# Fitting a nanobody to a LigA domain

The chemical problem at this site was to cover exposed aromatic and aliphatic side chains on a mostly helical surface while accommodating the charged and polar groups between them. The target was an extradiol ring-cleavage dioxygenase LigAB LigA subunit domain-containing protein from Pseudomonadota.

Target sequence: MRDYWVSKLFFDMQQPQAAEEYRANRDKVLDRYPLKPEMRQAIVSDDVATLAKVVNPYLLRFFYVAIGKPESWFLERISKTAQSKEAVHG

Starting nanobody: QLQLVESGGGLVQPGGSLRLSCEASGFTFSGSDMGWYRQAPGKQRELVAFIMSDGMALYADSVKGRFTISRDNAKNTVYLQMNSLRPEDTAIYYCAKYGDSSYVLSGEDDIYWGKGTPVTVSS

Predicted complex (target, then binder):
């Protein structure tokens, strides 16, 4: 089941200015979204496995690239998530 | 061959409406997440609206309440209904298809783009 507010956050981070603000002050950006506590913790800890269950993986990929993670960093983590899950679509 | 064909753009007065269509072919449309981007002169392309295969829709704050994204899986078509248009909505609008989760794993494809349909809102 996709999470609306997590998806909305990462959707918004497609804007370069929004991504830059996130890099400068993550907590201030996150405070603007009514995130469930477990989802906020997943975002703060870069828990790709948990986030991939509730958000489109390309929004997640573009988000991490926009905030400065190497693409290989993301691909490695999303690859482990896919290998550990029975249903990768969905 | 994957194709995205946008239509419905044009010249319209402020306050007017346009409905953009994007006919898709060459992939399983019902399982795909789709989006509309726009690019104004001198600006970066921005994501305007996004519709997931399960029907969840997301909007940029600048268009929320005025634009509606929808899909018709029987026609392999995604739409963008644009109401209360403003001069700042002037841009080339692009239909976009996001790859499957398996493509993310392979790193082969990110986003497939249509050729765009121009929208001009004259003040």

Every structure and binding outcome here was computed, with nothing measured. Mutations are always in the binder, and target residues are labelled as such.

## Round 1

G99→L, V104→I and D110→N changed CDR3. G99 and D110 had grazed target Y58, while V104 lay against target P57, Y58, F74 and I78. With these mutations introduced, predicted affinity fell, and they were dropped.

I104 had no stable contact, and L99 and N110 only brushed target P57 and R61, respectively. Added bulk may have unseated the loop, though no single mutation could be blamed.

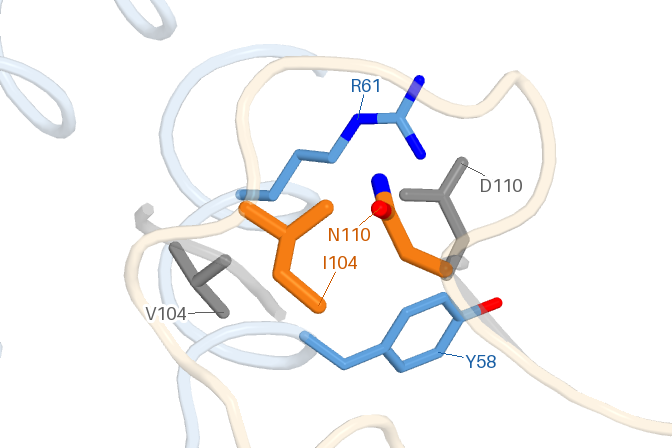
V104→I and D110→N near target Y58 and R61, with the old binder overlaid on the new pose (old side chains gray, new orange, target blue). Throughout, dashed lines are the polar contacts of just the one model drawn; only those that persist from model to model count as bonds in the text.

## Round 2

D110→L and I111→E moved a negative charge one position along. D110 had skimmed target Y58, and I111 had rested on target F62. The prediction was a probably neutral change, so the starting design stayed.

L110 packed against target Y58, while E111 hardly reached target F62. One hydrophobic contact seemingly paid for the other.

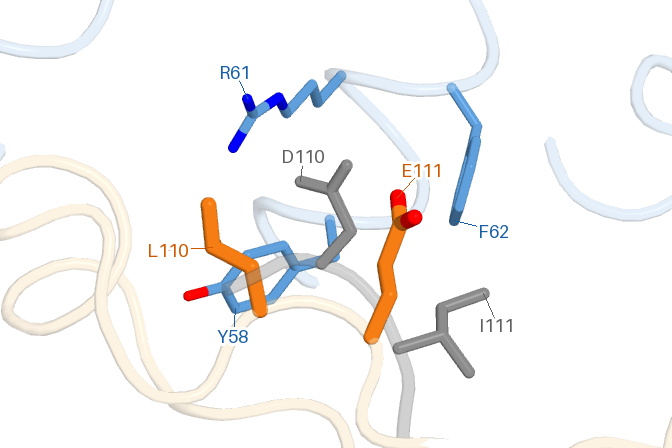
D110→L and I111→E beside target Y58, R61 and F62.

## Round 3

L58→F came with D100→M. Binder L58 had nestled among target Y4, S7, K8 and F11, whereas D100 only grazed target Y58. The variant was predicted to bind far worse than the best design so far.

No reliable pose emerged, so contacts could not explain the loss. Possibly the ring did not fit the space leucine had occupied.

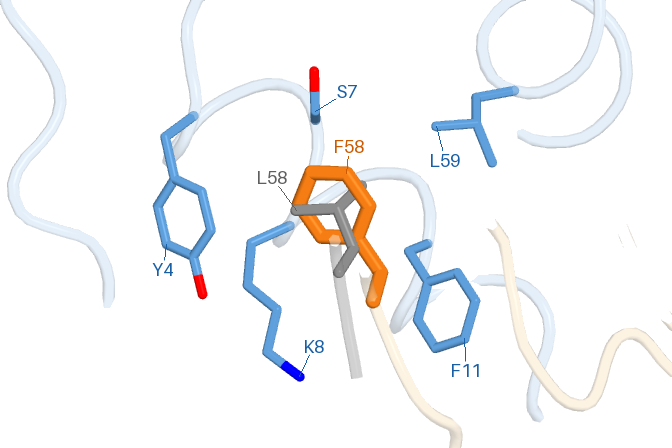
L58→F among target Y4, S7, K8, F11 and L59.

## Round 4

G99→P and D109→S replaced two residues at the edge of target Y58, with D109 also brushing target R61. The pair was classed as affinity-enhancing in the prediction and carried forward.

P99 packed on target Y58, D110 hydrogen-bonded to that tyrosine, and S109 made a backbone hydrogen bond with target R61, although I111 left target F62. Proline restricts the backbone and may have steadied CDR3, but its effect was not isolated.

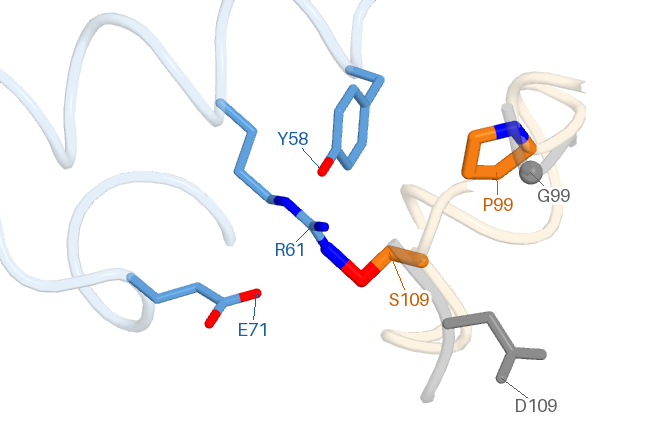
G99→P and D109→S with target Y58, R61 and E71.

## Round 5

F50→H and Y59→W altered CDR2. F50 had covered target F11, N56 and L59, and Y59 had a backbone hydrogen bond with target K8. As far as predicted binding went, the pair was strongly detrimental.

H50 retained only target F11, while W59 kept the backbone bond. A polar imidazole probably suited this largely greasy patch poorly, though tryptophan's bulk could also have mattered.

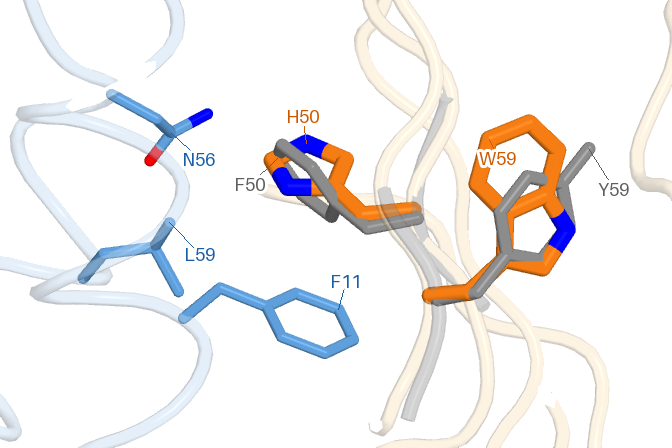
F50→H and Y59→W with target F11, N56 and L59.

## Round 6

Y98→H and P99→N replaced neighbours that both leaned on target Y58. With them introduced, computed affinity fell sharply.

H98 still met that tyrosine, but N99 only skimmed target N56, P57 and Y58, and S109 lost its bond to target R61. The loop may have missed proline's rigidity, the larger ring at binder position 98, or both.

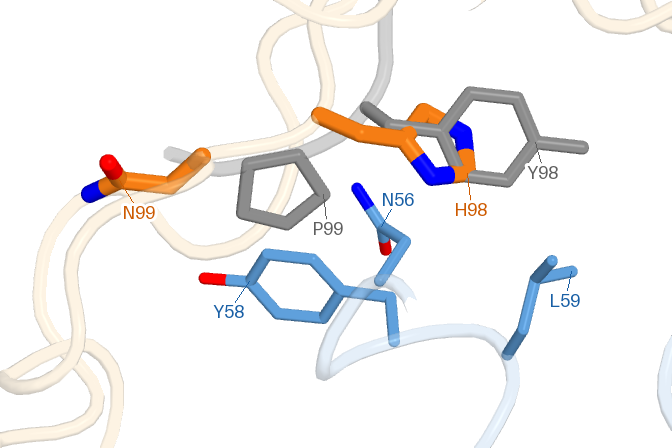
Y98→H and P99→N near target N56, Y58 and L59.

## Round 7

A57→Y, P99→I and V104→I each added bulk. A57 had grazed target Y4, while P99 and V104 sat on target Y58 and P57, respectively. The prediction marked this as probably a much worse binder.

Y57 stayed peripheral, I99 had no lasting contact, and I104 merely brushed target L75. Contacts from L105 to target I78 and S109 to target R61 also disappeared. Again, replacing proline may have disturbed the loop.

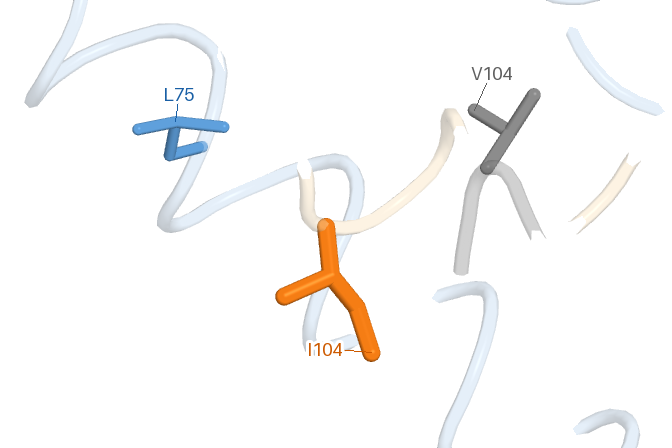
V104→I near target L75, with the old binder overlaid on the new pose.

## Round 8

L58→V shortened the side chain lying among target Y4, S7, K8 and F11, and D110→I replaced a hydrogen-bond partner of target Y58. The variant was a weaker predicted binder than the best design so far.

V58 no longer reached target S7, I110 made no stable contact, and S109's bond to target R61 vanished. Together with round 3, this hinted that leucine's size suited binder position 58, although neither test isolated it.

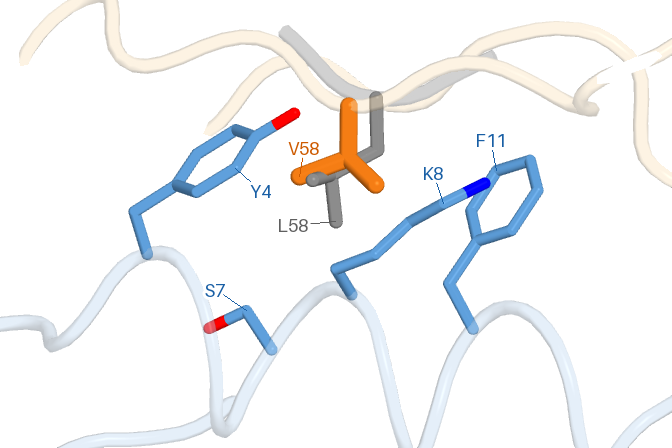
L58→V among target Y4, S7, K8 and F11.

## Round 9

A57→T, S101→L and E108→R came together. A57 had brushed target Y4, S101 lay on target P57, and E108 had no regular partner. The computed classification was affinity-neutral, and the set was not kept.

L101 reached target I78 as well as P57, while T57 and R108 added no contacts. Extra packing may have been offset by lost hydrogen bonds to target R61 and Y58.

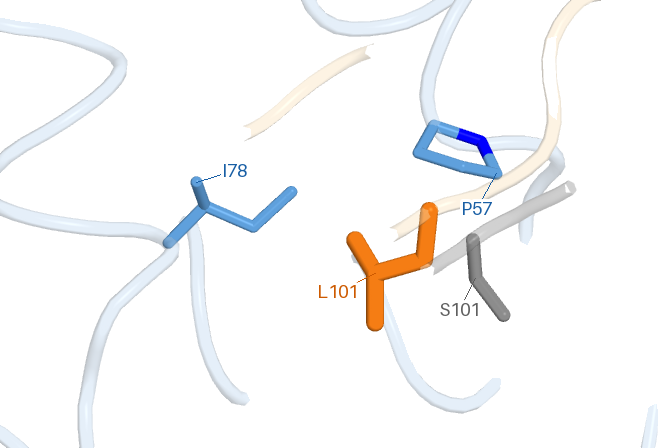
S101→L beside target P57 and I78.

## Round 10

M56→D was paired with S109→Y. M56 had lain against target R2 and Y4, and S109 had its backbone bond with target R61. For modelled binding, the pair was detrimental.

D56 found no stable partner, even with that arginine on offer, suggesting that methionine's reach mattered more than charge. Y109 kept the backbone bond and reached target L75, but V104 and L105 came away from target P57 and I78.

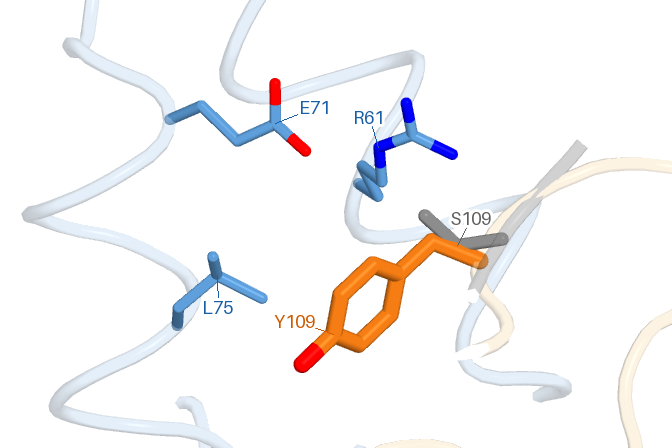
S109→Y with target R61, E71 and L75.

## Round 11

Y59→L and I111→P changed a backbone partner of target K8 and a residue resting on target Y58. With both in place, predicted affinity dropped.

Those two contacts survived, but S109 and D110 lost their hydrogen bonds to target R61 and Y58. Proline may have distorted this stretch of CDR3, and losing the ring at binder position 59 may have had an indirect cost.

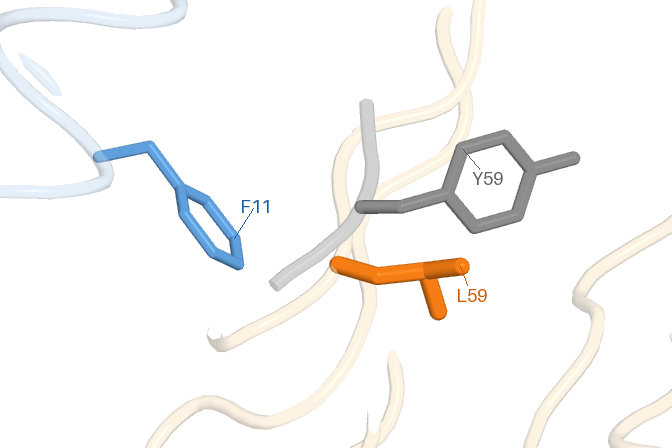
Y59→L near target F11.

## Round 12

F50→L, S101→L and S106→R spanned two loops. F50 had contacted target F11, N56 and L59, S101 had touched target P57, and S106 had no consistent partner. The result was predicted to be probably a better binder and became the best design so far.

L50 held target F11 and L59, L101 met target I78, and R106 stayed free. Binder Y37 and Y98 gained hydrogen bonds to target Q14, which L47 also packed against, while S109's backbone bond and D110's hydrogen bond were lost. Since S101→L had appeared in a neutral set, one plausible reading was that the smaller, still hydrophobic L50 let its neighbours close around target Q14.

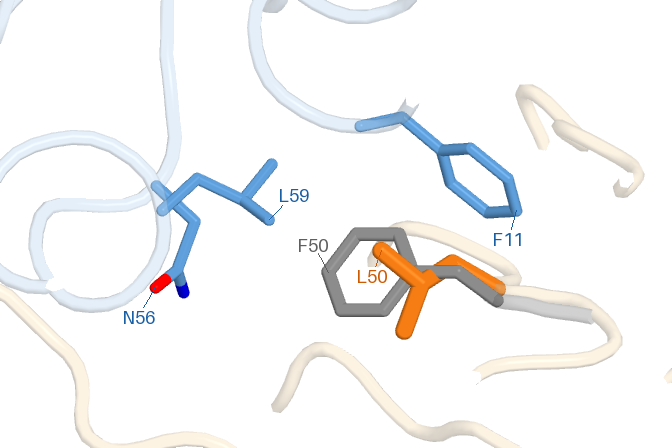
F50→L with target F11, N56 and L59.

## Round 13

D33→N accompanied S109→Y. D33, in CDR1, had formed a salt bridge with target R2 and a hydrogen bond with target N56, while S109 engaged target R61. This variant was expected to bind far worse than the best design so far.

N33 hardly touched target N56, and Y37 lost target Q14. Y109 kept target R61 and added target E71, and binder D54 picked up target R2. The placement of the negative charge probably mattered, although Y109 had also featured in an earlier loss.

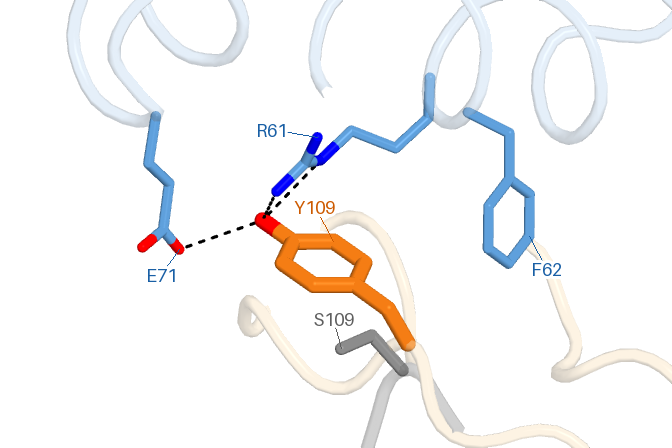
S109→Y near target R61, F62 and E71, with the old binder overlaid on the new pose.

## Round 14

D33→W replaced the partner of target R2 and N56, and Y98→S removed a side chain touching target Q14, N56, Y58 and L59. The prediction classed the pair as strongly affinity-reducing.

The pose shifted, with W33 lying on target N56, P57 and Y58 and S98 disengaged. The new packing apparently could not replace the salt bridge and both hydrogen bonds to target Q14.

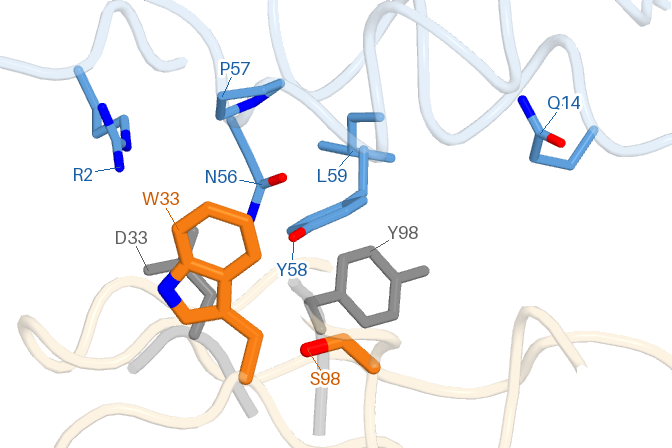
D33→W and Y98→S with target R2, Q14, N56, P57, Y58 and L59.

## Round 15

S109→G and I111→V trimmed residues touching target R61 and Y58, respectively. As far as predicted binding went, this was neutral, and neither was kept.

V111 still met target Y58, G109 and E108 made backbone bonds with target R61, and L101 lost target I78. Backbone contacts seemingly compensated for what was given up.

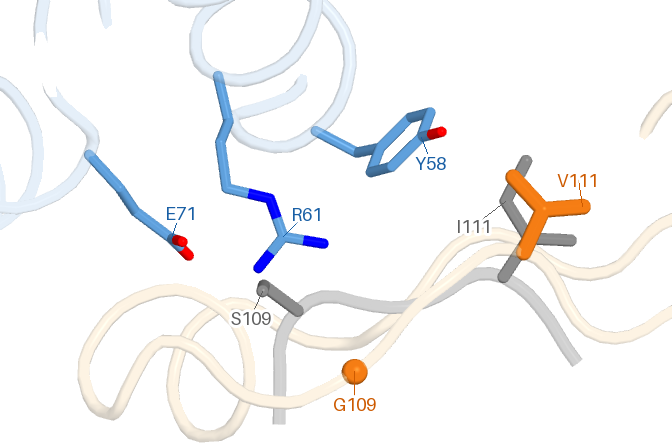
S109→G and I111→V near target Y58, R61 and E71.

## Round 16

Y59→F removed a hydroxyl from the backbone partner of target K8, and V104→I enlarged a residue on target P57. With these introduced, predicted affinity rose, and both were kept.

F59 preserved the backbone bond, and I104 covered target P57 and Y58, although L105 lost target I78 and A82. V104→I had appeared in two losing sets, both lacking P99, so its value may have depended on the surrounding loop. F59 could also have contributed.

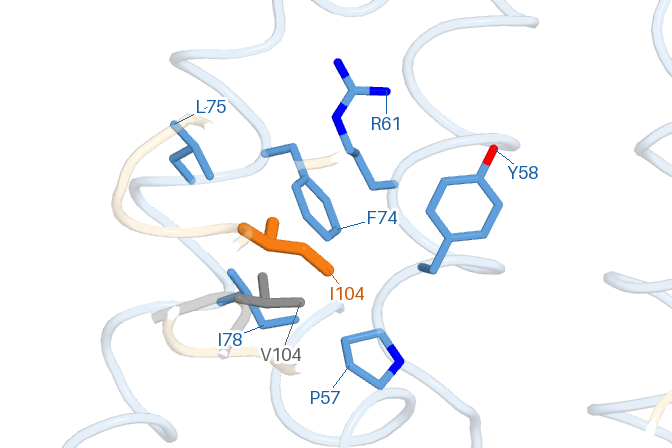
V104→I among target P57, Y58, R61, F74, L75 and I78.

## What the predictions favored

The best design overall came from round 16 and was predicted to bind far better than the start, with a confidently modelled interface. It carried F50→L, Y59→F, G99→P, S101→L, V104→I, S106→R and D109→S.

Final sequence: QLQLVESGGGLVQPGGSLRLSCEASGFTFSGSDMGWYRQAPGKQRELVALIMSDGMALFADSVKGRFTISRDNAKNTVYLQMNSLRPEDTAIYYCAKYPDLSYILRGESDIYWGKGTPVTVSS

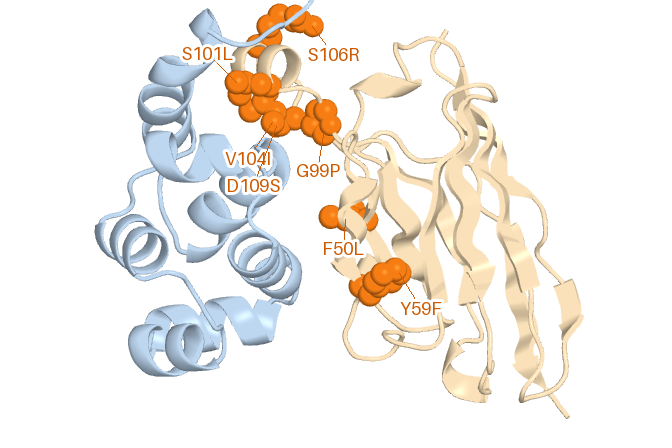
The final complex, with the target pale blue, the binder pale orange and the mutated side chains as orange spheres.

Because mutations always came in groups, preferences at single positions remained inferences. Around target Y4 and F11, the predictions favored moderately sized hydrophobic side chains at binder L47, L50, M56 and L58. They also favored well-placed polar partners: binder D33 for target R2 and N56, and binder Y37 and Y98 for target Q14. Target K8 was held by the F59 backbone and the untested D61.

Over target P57, Y58 and I78, they favored proline at binder position 99 and aliphatic residues at 101 and 104, with a small residue at 109 beside target R61.

The changes to avoid, judging by the sets predicted to lose affinity, were removing the binder's charge at 33, making 50 or 56 polar, resizing L58, replacing Y98 or P99, and placing tryptophan or leucine at 59, tyrosine at 109 or proline at 111.